A phenylalanine on one of the target's helices lies at the heart of this site, with nonpolar side chains on one side and charged ones on the other. The target is a gluconate 2-dehydrogenase subunit 3 family protein from Sphingobacteriaceae, possibly a single domain of it.

Target sequence: MNRRGFIYRLAFIPPLVALQLNSCGVSKSDWELIHDFVRDVREIVLPSGDGIVMEHLHIENFVMTMLRDCFSPEDQKRFFEGQQALDTYCRKNYRNSFETLSKEQQKEIVLRLNTKDEDLGKEAVFLFSKVKAKIIQGFQQSELLMKDMGKYELVPGRYNGYYKIIA

Starting 86-residue minibinder: MSLEELRKIYKVLLKRKEEVLKFFEENPNPNALEIADKFLEIAKKEGNEEAIKILEKLKEEAKKLGAKSKKGKIYEIGQFFYLFFN

The predicted pose of the binder on its target:
Amino acid sequence: MNRRGFIYRLAFIPPLVALQLNSCGVSKSDWELIHDFVRDVREIVLPSGDGIVMEHLHIENFVMTMLRDCFSPEDQKRFFEGQQALDTYCRKNYRNSFETLSKEQQKEIVLRLNTKDEDLGKEAVFLFSKVKAKIIQGFQQSELLMKDMGKYELVPGRYNGYYKIIA
Amino acid sequence: MSLEELRKIYKVLLKRKEEVLKFFEENPNPNALEIADKFLEIAKKEGNEEAIKILEKLKEEAKKLGAKSKKGKIYEIGQFFYLFFN
């Protein structure tokens, strides 16, 4: 049933509504794929060798917050395109997504992204550059947070919202 | 190795960032022992006893994996600083 008013209303829905739906409802897999990339890159850039620790999660969450809240929708579209381009490249050349590459292959790809090898895709290089910068920023900020915690006795409830509350 | 230990190495190498960059420029594909020796040289120049202790432990690990290997935590730390400073 094609009503003129129904078609007219859909035709004039502003891009802002579509952008909000894309941010919240396009796909959790878009932001989940970015999160997986951030985690894998963080491990390569800040290798620990140990299991996951709270500081690793803090850095990854900081990076995700920055990518979601401090970049334009146009830049965020470039993030998604970059992640897709990288996975397309990896599937063509390694028969695996970036996430499923071996650690040695992931390291090689990260080094090429860092040298701005556009064979991986311009938008993949763009995504990596922002992710790397925010990992470094998060790493530096987490040291400041750890020093501030050492200056105060930890009191439950006073410290909620930044770090795991200690018993 | 903890992030705190990595940060201690980072801070001492940052004081001689240009020397670290020159090392990688002159040695674009160094093995784990070459990285360990260079970072130890820098830590000793700075008199940073904590960084020296951490790097000596990582150098011993590198020797166990093979002196010319591109494996182990010191090799990964080398790739970190190549990425971080470039």

Every structure and outcome here is a computed prediction, and nothing has been measured in an assay.

That phenylalanine is the target's F139, which binder helix 1 meets through R7 and Y10. Binder helix 5 sets F80, L83 and F84 against the target's V45, L111 and I136, respectively. Each round makes replacements in the binder and compares the result with the reference, the best design so far.

What does L14E+E25K, in helices 1 and 2, do to the starting design? The variant is superior by the score and becomes the reference. L14 has no steady target contact, while E14 just grazes the target's Q140. Position 25 makes no lasting contact with either side chain. Elsewhere, binder L6 gains packing on target P47, and binder E76 loses its salt bridge to target K107. These small shifts do not clearly explain the gain.

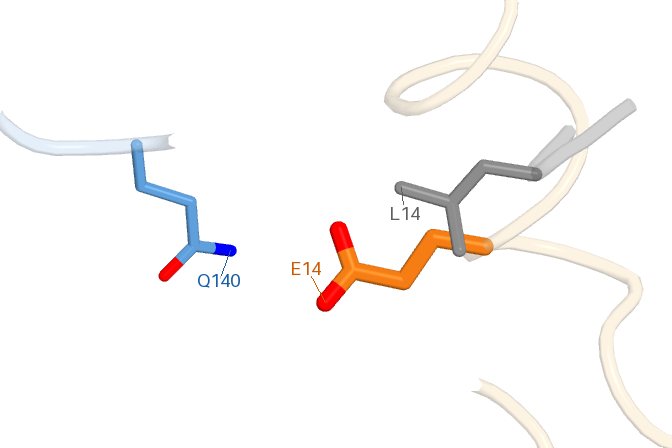
L14E near target Q140, with the old side chain gray, the new one orange and target residues blue. In every panel, a dashed line is a polar contact in that particular model; the discussion ignores those that don't recur across predictions.

How does R7W+N86T, in helix 1 and at the binder's tail, compare? It is about level, so the reference stays. W7 keeps arginine's packing on target F139 and E143 and a hydrogen bond to S142, but loses the salt bridge to E55 and the bond to F139's backbone. T86, like N86, only brushes target N114 and K132. Packing may matter more than charge at position 7.

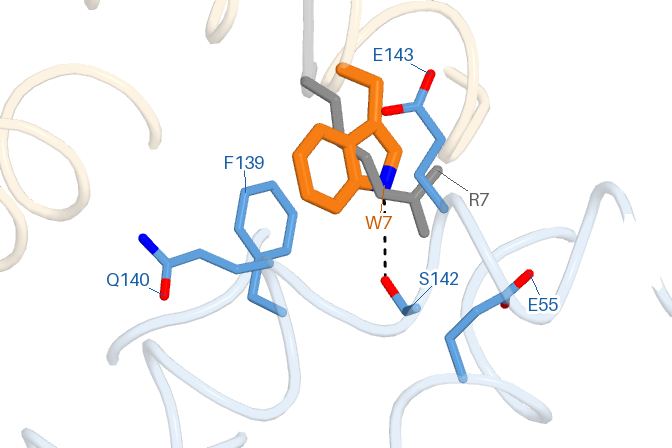
R7W beside target E55, F139, S142 and E143.

What if two neighbors in helix 5 trade side chains, as L83F+F84L? The score hardly moves, and neither is kept. F83 gives up target L111 and reaches F128 and K132, retaining V45, N114 and the backbone hydrogen bond to K132. L84 holds target I136 while exchanging V45 and I135 for F139. This nonpolar patch seems to accept more than one arrangement of hydrophobic groups.

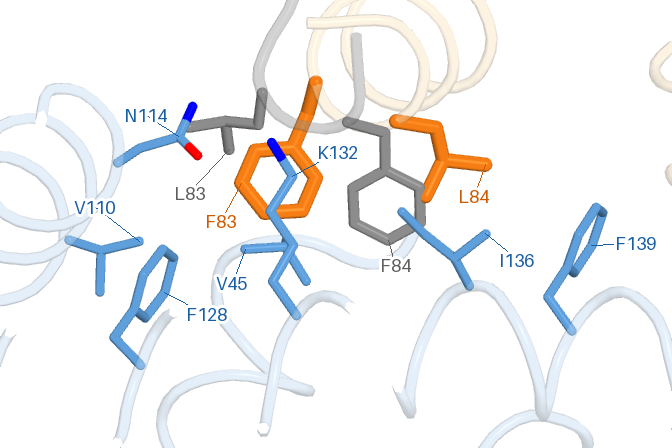
L83F+F84L among target V45, N114, F128, K132, I136 and F139.

Where does Q79Y+L83N, on the same helix, stand? It is far inferior by the score and is dropped. In the reference, Q79 hydrogen-bonds to target K107, and L83 rests on V45, L111 and N114. The variant has no reliable predicted placement. Burying a polar amide in leucine's place could be costly, though the tyrosine may contribute.

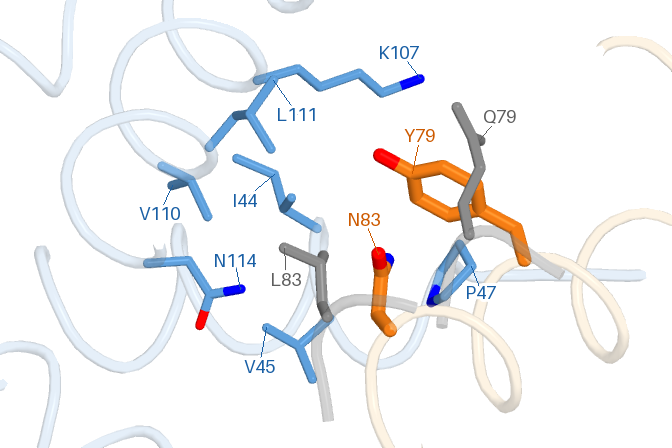
Q79Y+L83N with target V45, K107, L111 and N114.

What follows from E76D+L83I, also in helix 5? The result is roughly a tie, leaving the reference in place. The shorter D76 trades hydrogen bonds with target S48 for a salt bridge to K107. I83 loses target V45 but keeps L111, N114 and the backbone bond to K132, which it also packs against. Another hydrophobic shape appears acceptable here.

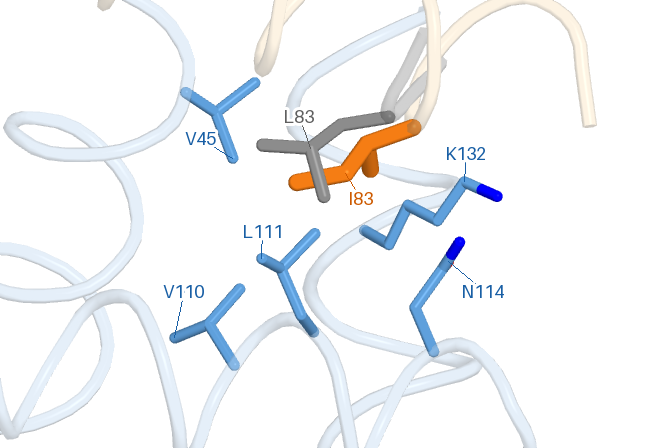
L83I amid target V45, L111, N114 and K132.

How does helix 1 respond to L3M+E14A? The score is essentially unchanged, and the pair is set aside. M3 lies against target E55 and F139 just as leucine does. A14 loses the faint touch on target Q140, suggesting that this contact contributes little in the current reference.

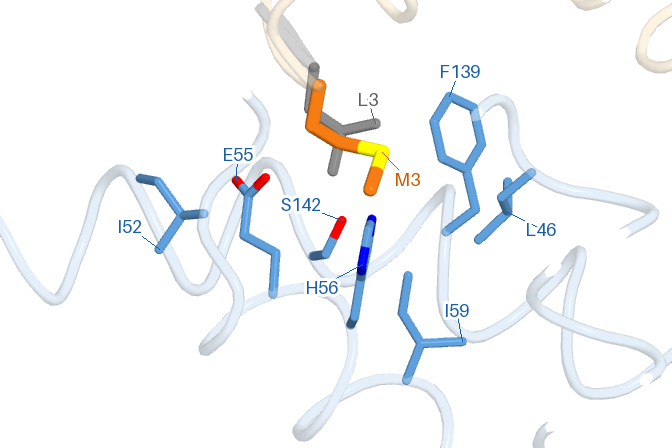
L3M near target E55, H56 and F139.

What comes of L6F+E76L, one replacement in each contacting helix? By the score it is far inferior, and the reference stands. L6 normally sits on target P47 and F139, while E76 hydrogen-bonds to S48, including its backbone. The variant cannot be placed with confidence. Either extra bulk at 6 or lost polarity at 76 could be responsible.

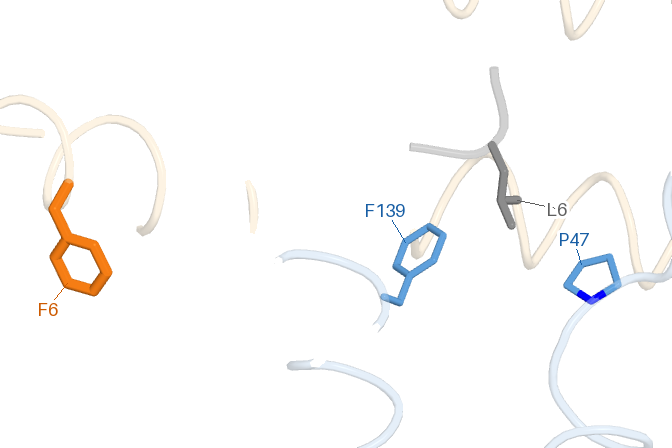
L6F by target P47 and F139, with the variant overlaid on the reference pose.

And L6F+E76K? This pair comes out even with the reference and is not adopted. F6 keeps target P47 and F139 and adds M54. K76 packs against target P47 and I52, bonds to the backbone of S48 and forms a salt bridge with D50. Since only position 76 differs from the previous variant, leucine there is implicated in that loss. This target loop seems to suit a polar partner of either charge.

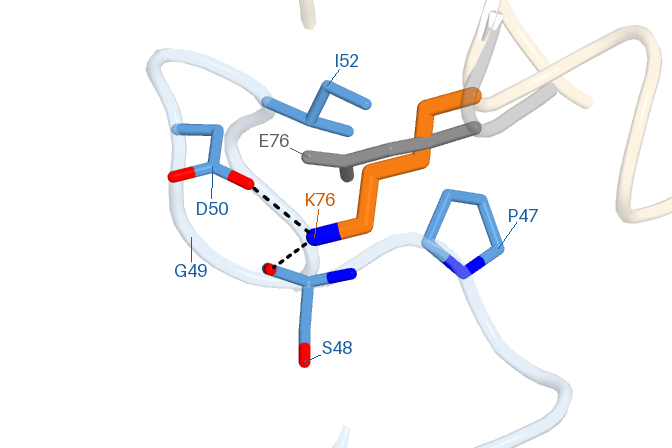
E76K alongside target P47, S48, D50 and I52.

What is the effect of L3I+L6R in helix 1? The variant is inferior by the score and is discarded. Both original leucines touch target F139, with L3 also on E55 and L6 on P47. No dependable binding geometry emerges for the variant. A charge at 6 may suit these nonpolar rings poorly, but isoleucine's branching at 3 could also interfere.

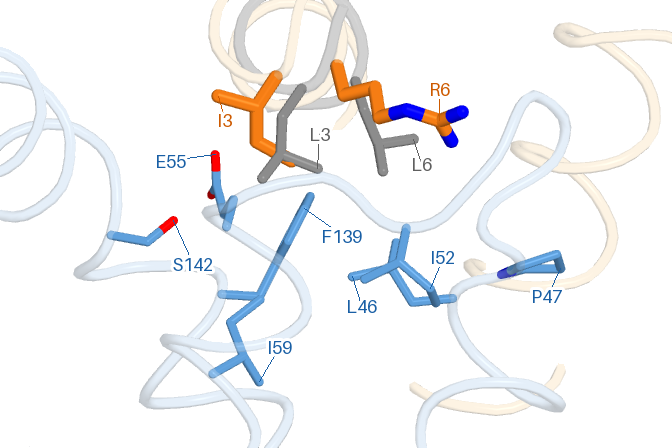
L3I+L6R with target P47, E55 and F139.

How does K73R+Q79E fare in helix 5? It matches the reference approximately, without displacing it. K73 scarcely reaches target S48, whereas R73 bonds to its backbone and pairs with D50. E79 turns glutamine's hydrogen bond with target K107 into a salt bridge. The new charge pairs bring no evident benefit, perhaps because water competes for them.

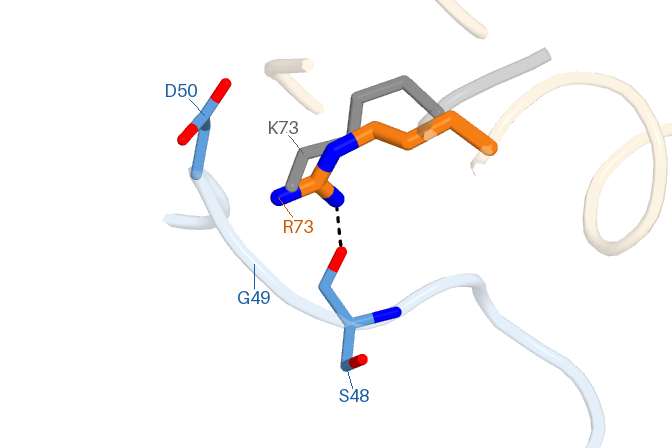
K73R next to target S48, G49 and D50.

What about R7L+Y82F+F84M, spread over helices 1 and 5? Again there is no appreciable difference, and nothing is carried forward. L7 sheds arginine's polar bonds yet still packs on target F139 and E143, echoing the tryptophan result. F82 loses tyrosine's contact with target L111. M84 keeps target I136 and exchanges V45 and I135 for F139, as leucine does.

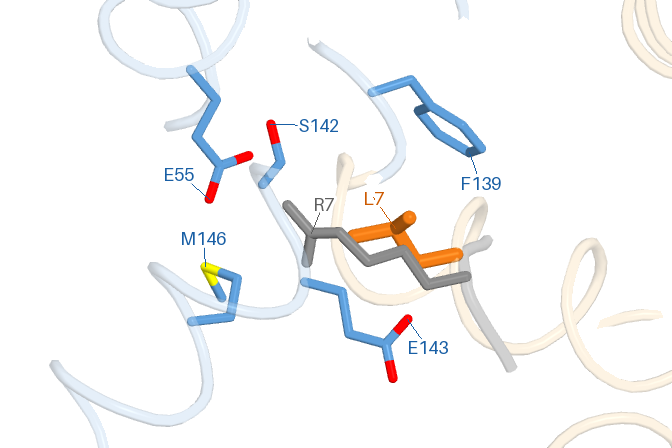
R7L among target E55, F139, S142 and E143.

What happens with K73R+E76M in helix 5? The score rates it far inferior, so the reference is retained. Its predicted placement is too uncertain to give new contacts, but methionine cannot reproduce E76's hydrogen bonds to target S48. R73 is tolerated alongside E79, so suspicion falls on a second hydrophobic residue at 76.

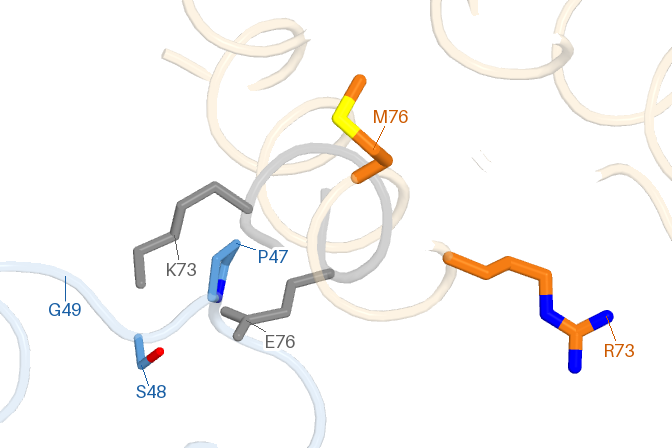
K73R+E76M by target P47, S48 and G49, with the variant overlaid on the reference pose.

How does E76D+Q79W+F84I, all in helix 5, compare? It is far superior by the score, and all three enter the reference. D76 gives up the bonds to target S48 and only skims P47. Where Q79 hydrogen-bonds to target K107, W79 packs on K107 and I44 and bonds to I44's backbone. I84 keeps only target I136 from phenylalanine's packing partners. Tryptophan's broad ring and hydrogen-bond donor offer a plausible explanation, but no variant isolates it.

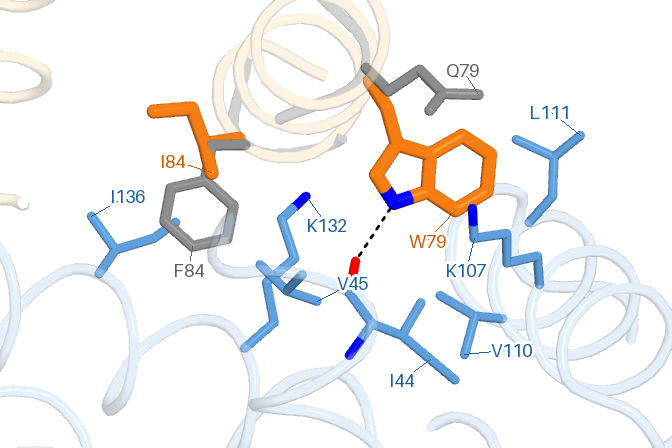
Q79W+F84I with target I44, V45, K107 and I136.

What does D76E+F80Q do on that same helix? The score finds it superior, making it the new reference. The restored E76 moves from skimming target P47 to lying near the like-charged D50. Q80 retains only P47 from phenylalanine's contacts with target V45, L46, P47 and F139. Neither change explains the gain directly. Binder L3 shifts onto target L57 and binder L6 onto I52, so a smaller residue at 80 may let helix 1 settle differently.

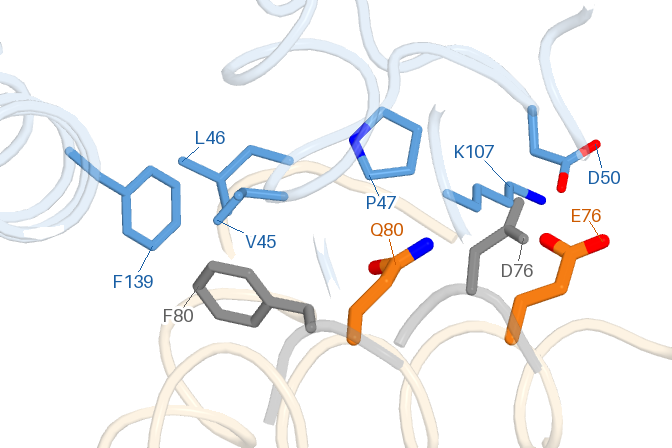
D76E+F80Q near target V45, L46, P47, D50 and F139.

Where does L3I+L83R, in helices 1 and 5, land? It proves far inferior by the score and is not kept. In the reference, L3 nestles against target I52, L57 and F139, and L83 against V45, V110 and N114. The variant finds no convincing position. Arginine would bring a charge into a largely nonpolar patch near target K132, although I3, now present in two losing variants, may share the blame.

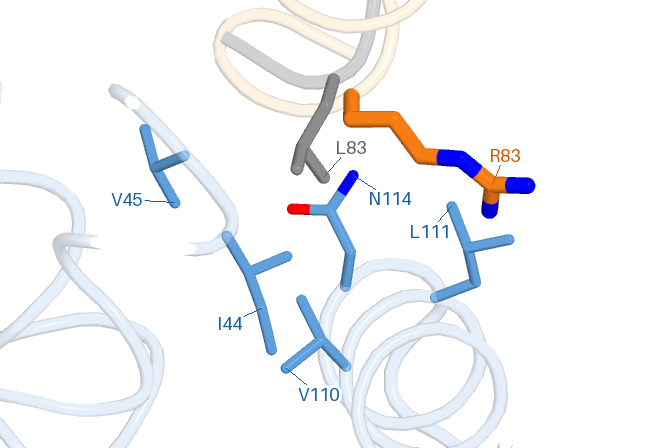
L83R by target V45, V110 and N114, with the variant overlaid on the reference pose.

What results from E14I+Q80F+L83N, across the same two helices? This variant is far inferior by the score, and the reference holds. E14 currently hydrogen-bonds to target Q140, which isoleucine's side chain cannot do, while Q80 touches P47 and L83 covers V45 and V110. New contacts cannot be assigned reliably. Earlier references accommodate F80 and a nonpolar residue at 14, so N83, again accompanying a large loss, is the likeliest cause.

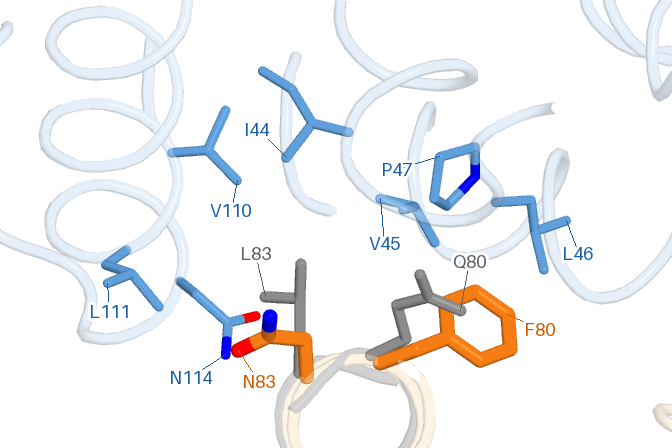
Q80F+L83N among target V45, P47, V110 and N114, with the variant overlaid on the reference pose.

The best design overall comes from the D76E+F80Q round and differs from the start by L14E+E25K+Q79W+F80Q+F84I. It is far superior to the start by the score, with a confidently predicted interface.

Final sequence: MSLEELRKIYKVLEKRKEEVLKFFKENPNPNALEIADKFLEIAKKEGNEEAIKILEKLKEEAKKLGAKSKKGKIYEIGWQFYLIFN

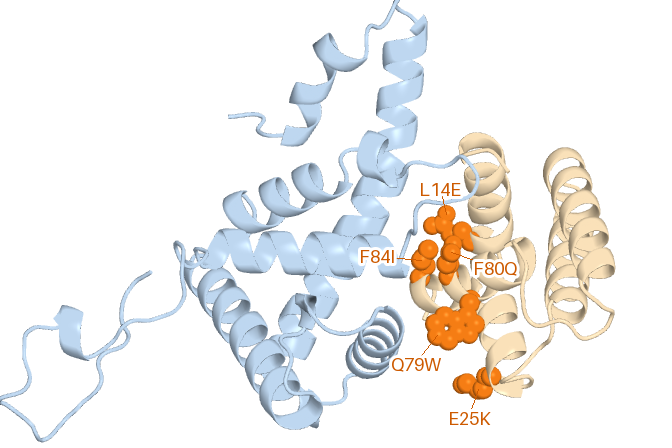
The final complex, with the target pale blue, the binder pale orange and side chains that differ from the start as orange spheres.

The predictions favor a binder that meets this target with nonpolar packing from two helices. In helix 1, leucines at 3 and 6 cover target I52, with L3 also reaching L57 and F139. Position 7 needs a side chain that packs on target F139 and E143, but not necessarily a charged one. Binder Y10 and E14 meet target Q140, and binder K11 pairs with E143.

In helix 5, the favored combination is W79 against target L111, Q80 on P47, L83 on V45 and V110, and I84 on V45 and I136. Positions 83 and 84 accept several hydrophobic shapes, and in the final design both bond through their backbones to target K132. Position 76, by the target's S48 to D50 loop, does best with a charged residue of either sign.

The predictions argue against leucine or methionine at 76 and asparagine or arginine at 83, and less firmly against isoleucine at 3 or arginine at 6. Each was tried only in combination, so these cautions remain inferences.